The target was ArsR1, an arsenic resistance transcriptional regulator from Clostridia. The site was a mostly helical surface that mixed hydrophobic side chains with polar and charged ones, and the binder was an antibody Fv.

Target sequence: MDRLQELFKILADETRLRILLLLYRKELCVCEISNILQVSQPKVSRHLAKLRDLGYVRDERQGQWIFYHLRIDNQLSKEILEKIISHIQEYPAALKDLERLSEMEKNKRLCERKNL

Starting design: VH: EVQLLESGGGLVQPGGSLRLSCAASGFTFSSYAMSWVRQAPGKGLEWVSSISDSGSTTYYADSVKGRFTISRDNSKNTLYLQMNSLRAEDTAVYYCARINLTSSSSSYPLDVWGQGTTVTVSS VL: QAVLTQPASLSASPGASASLTCTLRSGFNIDVFILYWYQQKPGSPPQYLLRYYSDLLKQQGSGVPSRFSGSKDASANAGILLISGLQSEDEADYYCMINQKGILVFGGGTKLTVL

Structure prediction before any mutation:
């Protein structure tokens, strides 16, 4: 029960939910998330730290940049987030965030990644 | 084991009516949304209509709105399509398909299809 | 409103790879949709192959070989079905589909011939 309550507390914060939905699409650095969400980098970093401490994301250094990616081991949490994704067109703010990410990818405005 | 079986197809004149049925077995029918998809001879797939698990929400392709009615009877494990004011362009094989709700993810693949029933609208 | 366009036909040799494209009409963004793929052999109903949203949200249909895979090309606003190691039984019609708020949109289908 405590892990279930924790999940809903995580999802209840609009910024954290938007971060999780972006990371379901692609691993991202703090500056990219900040730009897409139009939220200050310190605020994004604070949410990412909370998500990392609770085991929802991990960070990985790639060259000069630190990228965050989802690490969700709990099956119920995966299913809830996937359900939200399947209805993403009903949530204008999340849809706009994903469109900004797609535009940045298309125009090559993402931080450079070392692909191994 | 999971099966969908359509029936009720046949030859009908333009302007006529026909009711298709789809009998479901091997799964909890009342827990799944359902769809009708048709395929005209030599043509591709065309979505016709969908209905929620309870039957409270329905969706229709523009080509059939006002003429076709999707319904379900969960006590009989049966999906229906009432087709009125039939036109030659409604000639197709009509498939009943299940929208998957039992996988580990929450998406809408049409994971089980029936064999189809043929509707021919001709003078 | 949304329209998916597929090439009518594609040929490839046994053992080679085939890349089947599914292009979404301008004004819509493929990246926000879960893309579904179906296979239909002559005289049979379609069968679900797989779905793809991202590398983190994708699913192989039951019994579908791993040589079938999905991806997206954002610059082309398209989804892609890749079939590697082509076998004669892969000769079929292939359809892509999206769900737009309860409205299901199929592509026109691609007939894959394995020569």
């Amino acid at each position: 029960m405590d892990r279930l309550q924790e999940l809903f507390k995580i999802l209840a914060d609009e910024t954290r939910l938007r971060i999780l939905l972006l990371l379901y699409r692609k691993e991202l650095c703090v500056c990219e998330i900040s730009n897409i969400l139009q939220v200050s980098q310190p605020k994004v970093s604070r949410h990412l730290a909370k998500l990392r401490d609770l085991g929802y994301v991990r960070d990985e250094r790639q060259g000069q940049w630190i990228f965050y990616h989802l690490r969700i081991d709990n099956q119920l949490s995966k299913e809830i987030l996937e359900k939200i994704i399947s209805h993403i067109q009903e949530y204008p703010a999340a849809l706009k965030d994903l469109e900004r990410l797609s535009e940045m990818e298309k125009n090559k405005r993402l931080c450079e990644r070392k692909n191994l | 084991e999971v099966q969908l079986l359509e029936s009720g197809g046949g030859l009908v004149q333009p302007g006529g009516s026909l009711r298709l049925s789809c009998a479901a077995s091997g799964f909890t029918f009342s827990s799944y949304a359902m769809s009708w998809v048709r395929q005209a001879p030599g043509k591709g797939l065309e979505w016709v209509s969908s209905i929620s698990d309870s039957g409270s929400t329905t969706y229709y392709a523009d080509s059939v709105k006002g003429r076709f009615t999707i319904s379900r009877d969960n006590s009989k494990n049966t999906l229906y399509l009432q087709m009125n004011s039939l036109r030659a362009e409604d000639t197709a094989v009509y498939y009943c398909a299940r929208i998957n709700l039992t996988s580990s993810s929450s998406s809408y693949p049409l994971d089980v299809w029936g064999q189809g029933t043929t509707v021919t609208v001709s003078s | 409103q949304a329209v998916l366009t597929q090439p009518a036909s594609l040929s490839a040799s046994p053992g080679a790879s085939a890349s089947l494209t599914c292009t979404l009409r301008s004004g819509f963004n493929i990246d926000v949709f879960i893309l579904y793929w179906y296979q239909q052999k002559p005289g049979s109903p379609p069968q679900y192959l797989l779905r793809y949203y991202s590398d983190l949200l994708k699913q192989q249909g039951s019994g579908v070989p791993s040589r079938f895979s999905g991806s997206k090309d954002a610059s082309a606003n398209a989804g892609i079905l890749l079939i590697s190691g082509l076998q004669s039984e892969d000769e079929a019609d292939y359809y892509c589909m999206i769900n737009q708020k309860g409205i299901l949109v199929f592509g026109g289908g691609t007939k894959l011939t394995v020569l």

Residues are numbered sequentially along each chain, not by an antibody scheme. Nothing was measured at the bench: every structure and every effect on binding was a model's prediction.

At the start, VL made the steady contacts. In CDR-L1, VL D31 formed a salt bridge with target R25, VL N29 and D31 hydrogen-bonded to target S102, and VL V32 and I34 lay against target L95 and S86, respectively. CDR-L2 covered target Y24, R25, L70, E82 and I85, while VL F33, N99 and K101 gathered around target Q89.

## Candidate 1: VL L56K

With VL L56K included, the binder was predicted to track the starting design closely. In CDR-L2, leucine had rested against target Y24 and L70, whereas lysine kept only Y24. Its aliphatic stem could presumably stand in for leucine against the aromatic ring, and the L70 contact seemed to matter little. The substitution was not kept.

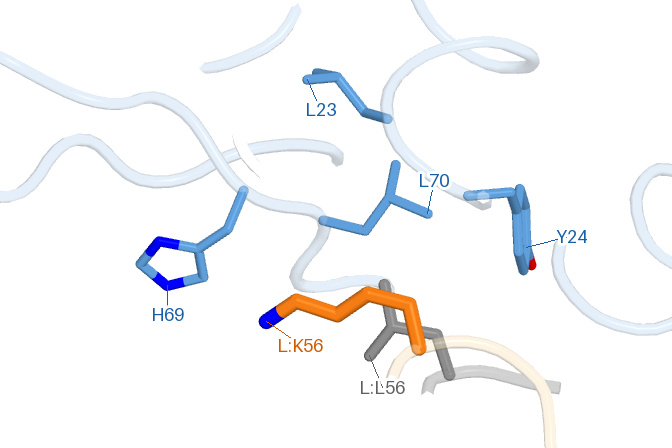
VL L56K beside target L23, Y24, H69 and L70, with the old side chain in gray, the new one in orange and target residues in blue. In every panel, a dashed line is a polar contact in that particular model; the text follows the consensus of the predictions, so the two can differ.

## Candidate 2: VH Y32H, VL S54N and VL L56R

The read on VH Y32H with VL S54N and L56R: probably a large loss in affinity. VH Y32, in CDR-H1, had made no lasting contact. VL S54 had hydrogen-bonded to the backbone of target Y24 and leaned on target R25, while VL L56 had met target Y24 and L70.

The variant could not be placed reliably, so its contacts were unknown. Asparagine may have fitted poorly where a small serine approached the target backbone, but no single substitution could be blamed. All were discarded.

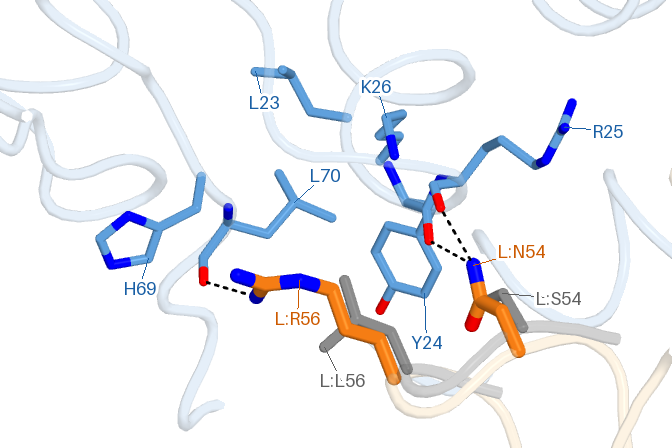
VL L56R and S54N with target L23, Y24, R25, K26, H69 and L70.

## Candidate 3: VH A33Q, VH S107T and VL Q100Y

The variant carrying VH A33Q, VH S107T and VL Q100Y was predicted to bind about as tightly as the starting design. VH position 33, in CDR-H1, had no steady contact either way, and VH T107, in CDR-H3, lost serine's faint touch on target S86. In CDR-L3, VL Y100 packed against target Q89, which glutamine had only grazed, but the backbone hydrogen bond from VL N99 to that residue disappeared. Gain and loss may have cancelled, and the starting design stayed.

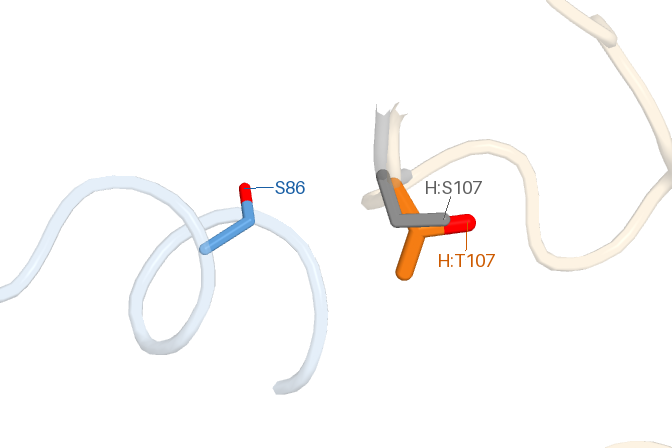
VH S107T next to target S86.

## Candidate 4: VL F33H

With VL F33H in place, the binder was expected to fall far short of the starting design. Phenylalanine had lain against target Q89, and the histidine variant had no trustworthy binding pose. Histidine is smaller and more polar, so this version of the interface may have depended on the broad, nonpolar ring. Phenylalanine was retained.

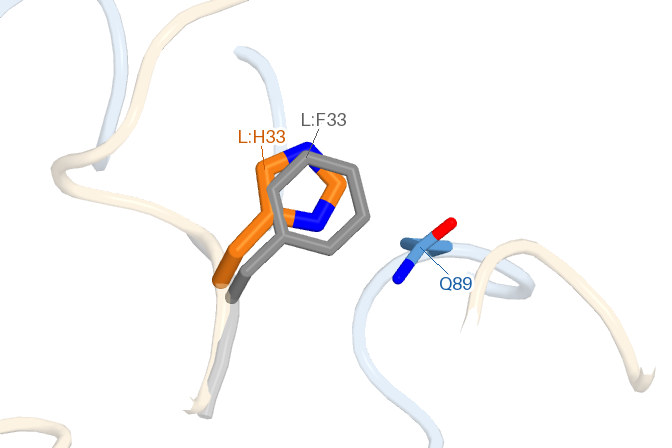
VL F33H near target Q89, with the variant laid onto the earlier design's pose.

## Candidate 5: VL K101T

For VL K101T, the modelled verdict was a large drop in affinity from the starting design. This CDR-L3 lysine had packed against target Q89, and with threonine the model settled on no dependable complex. A short, branched side chain plausibly lacked the reach of lysine's methylene chain, although the lost charge could also have mattered. The substitution was dropped.

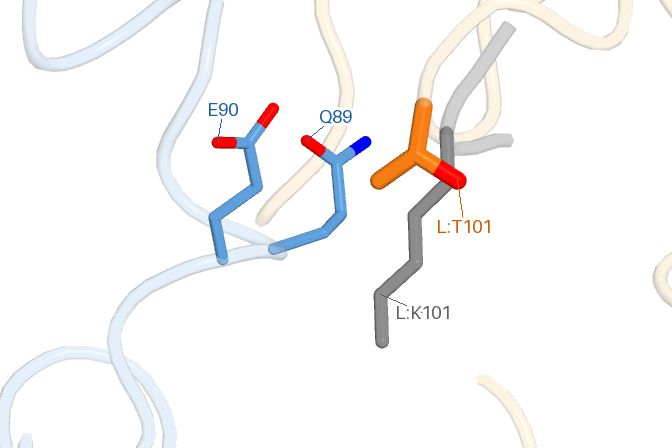
VL K101T with target Q89 and E90.

## Candidate 6: VL Q100S

The complex with the VL Q100S variant was computed to be about as tight as the starting one. Glutamine and serine both merely brushed target Q89, so shortening the side chain apparently removed little of use. The best design so far was unchanged.

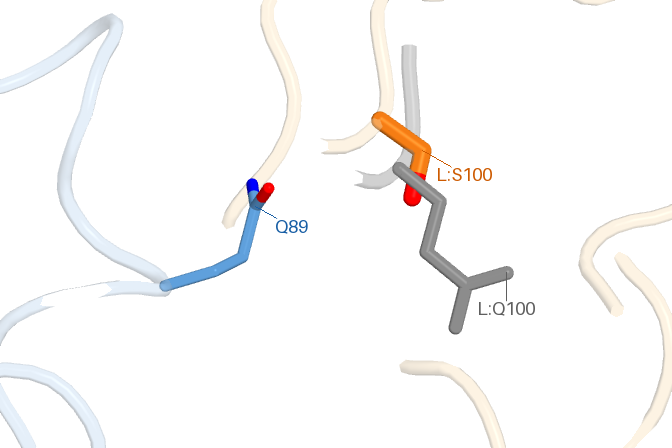
VL Q100S beside target Q89.

## Candidate 7: VL K101A

Carrying VL K101A, the binder was predicted to underperform the starting design by a wide margin. Alanine removed the long side chain that had met target Q89, and no reliable pose emerged. Since alanine is unbranched, threonine's branching could not explain both results. The shared loss of length or positive charge was the likelier cause in this background, and lysine stayed.

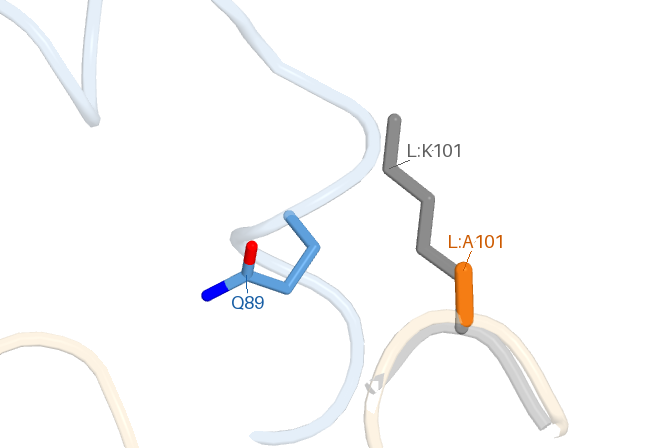
VL K101A beside target Q89.

## Candidate 8: VH S54D

The prediction for VH S54D was probably no real difference from the starting design. Neither serine nor aspartate at this CDR-H2 position engaged the target steadily, so the added negative charge presumably had no partner to attract or repel. It was not carried forward.

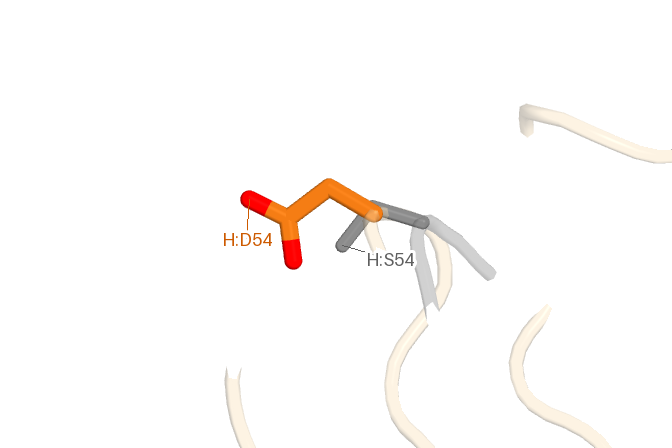
VH S54D, with no target residue near enough to be drawn.

## Candidate 9: VL V32I, L56M and L57F

The variant combining VL V32I, L56M and L57F was predicted to bind more tightly than the starting design. VL I32 kept valine's contact with target L95 and, being a carbon larger, also reached target L98. VL M56 held on to target Y24 but lost target L70. VL F57 met target Y24, E82 and I85, as leucine had, now with an aromatic ring.

Fuller hydrophobic packing was a reasonable explanation, although no substitution was tested alone. All three were carried forward in the new best design so far.

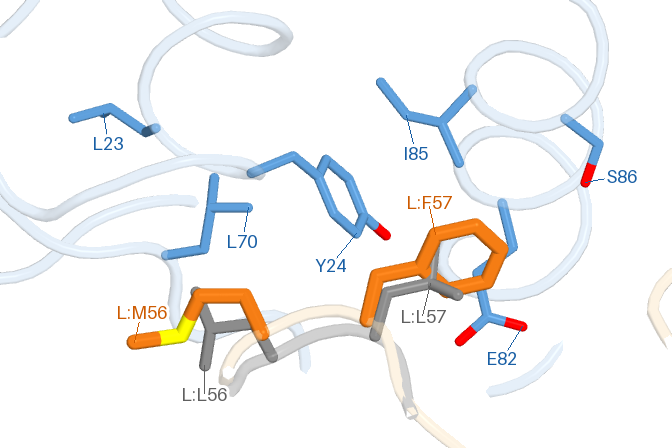
VL L57F and L56M among target L23, Y24, L70, E82, I85 and S86.

## Candidate 10: VL N99L

Once VL N99L was added, the binder was expected to outbind the best design so far. The backbone of VL N99 had hydrogen-bonded to target Q89. Leucine only skimmed that residue, and VL K101 stopped packing against it too.

The gains appeared in CDR-H3. VH L101 settled against target H87, the backbone of VH T102 hydrogen-bonded to target K83, and VH S104 hydrogen-bonded to the backbone of target E79. Leucine therefore seemed to act indirectly, perhaps by shifting the loops so that VH shared the interface. The substitution was kept.

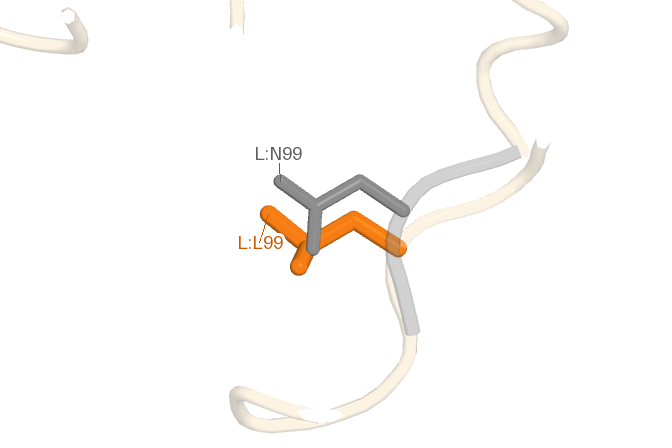
VL N99L, with no target residue close enough to appear.

## Candidate 11: VL F33H

The read on VL F33H in this background: probably no real change in predicted affinity from the best design so far. Phenylalanine's packing against target Q89 dwindled to a glancing touch with histidine. The same substitution had been very costly in candidate 4, which suggested that the interface now relied less on target Q89, possibly because CDR-H3 was engaged. Histidine offered no advantage and was not adopted.

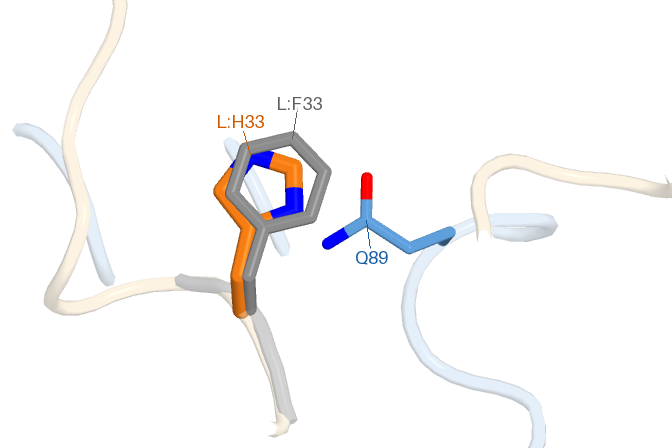
VL F33H next to target Q89.

## Candidate 12: VH T102G

The complex with the VH T102G variant was modelled as tighter than that of the best design so far. Threonine's backbone hydrogen bond to target K83 gave way to light contact between glycine and target K83 and S86. VH S103 gained packing against target E82, while VH S104 lost its own packing there and its bond to target E79. A backbone hydrogen bond from VH L101 to target K83 also went.

These contacts did not explain the improvement. Glycine permits backbone angles that threonine disfavors and may have relaxed CDR-H3, but that was conjecture. The substitution was carried forward.

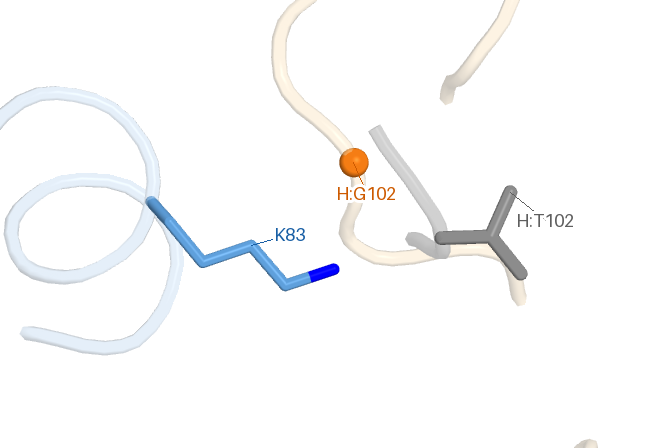
VH T102G beside target K83.

## Candidate 13: VL Q100S

With VL Q100S included, predicted binding stayed close to that of the best design so far. As in candidate 6, either side chain made only marginal contact with target Q89, so the position appeared tolerant in both backgrounds. Glutamine remained.

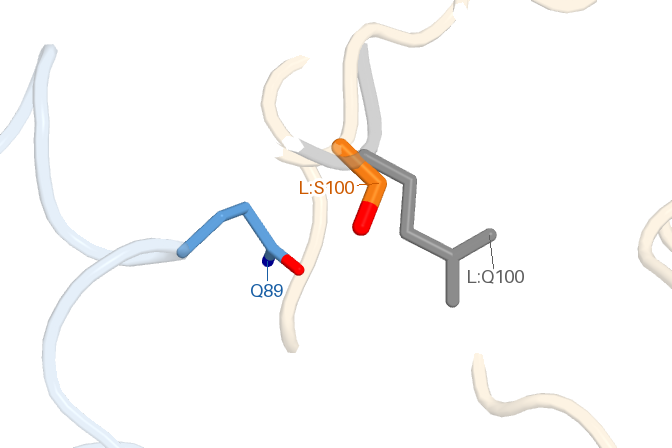
VL Q100S near target Q89.

## Candidate 14: VL F33H

For VL F33H, now alongside VH G102, the computed affinity was about that of the best design so far. Histidine again just grazed target Q89 where phenylalanine had packed, supporting the inference that this packing had become dispensable. The substitution was not kept.

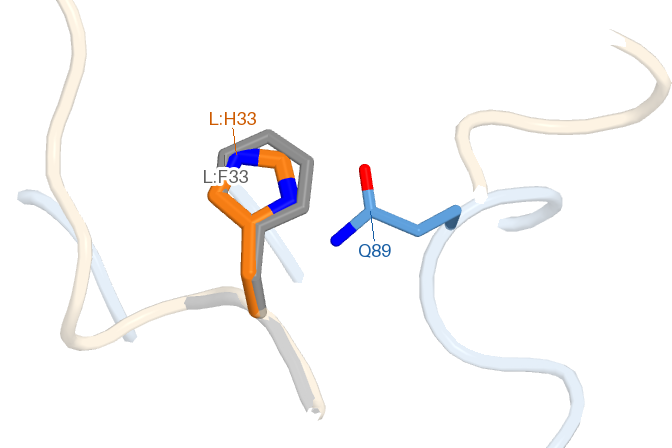
VL F33H shown with target Q89.

## The resulting design

Candidate 12 was the best overall, carrying VL V32I, L56M, L57F and N99L with VH T102G. It was predicted to bind far better than the start, and its interface was modelled with confidence.

Final design: VH: EVQLLESGGGLVQPGGSLRLSCAASGFTFSSYAMSWVRQAPGKGLEWVSSISDSGSTTYYADSVKGRFTISRDNSKNTLYLQMNSLRAEDTAVYYCARINLGSSSSSYPLDVWGQGTTVTVSS VL: QAVLTQPASLSASPGASASLTCTLRSGFNIDIFILYWYQQKPGSPPQYLLRYYSDMFKQQGSGVPSRFSGSKDASANAGILLISGLQSEDEADYYCMILQKGILVFGGGTKLTVL

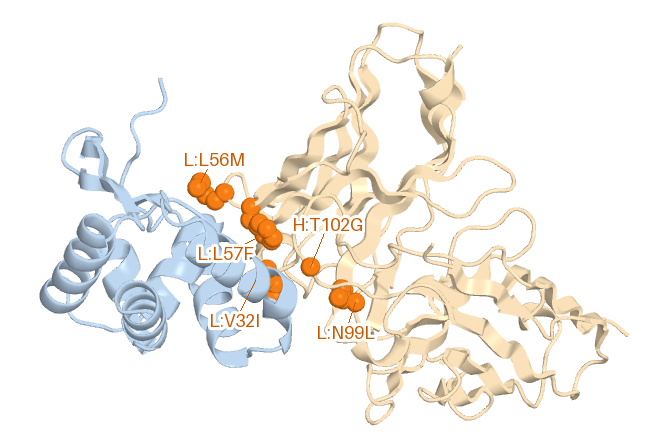
The whole final complex, with the target in pale blue, the binder in pale orange and side chains that differ from the start as orange spheres.

## What the target wanted

The predictions favored hydrophobic coverage by VL: I32 against target L95, L98 and E99, F57 against target Y24, E82 and I85, and M56 against target Y24 and, in the final model, L70. These substitutions were supported only as a group. VL I34 and Y53 added packing around target I85.

Polar contacts framed that surface, with acidic VL D31 paired to target R25, VL N29 bonded to target E99 and S102, and small VL S54 bonded to the backbone of target Y24. None of these was varied alone. The predictions also favored leucine at VL 99 and glycine at VH 102, with VH L101 and S103 resting on target H87 and E82.

The substitutions to avoid were VH Y32H with VL S54N and L56R as a set and, in the starting background, histidine at VL 33 or a short, neutral residue at VL 101. Histidine was later tolerated, but VL 101 was never retested, so lysine remained the safer choice. Varying peripheral positions such as VH 54 and VL 100 brought no predicted gain.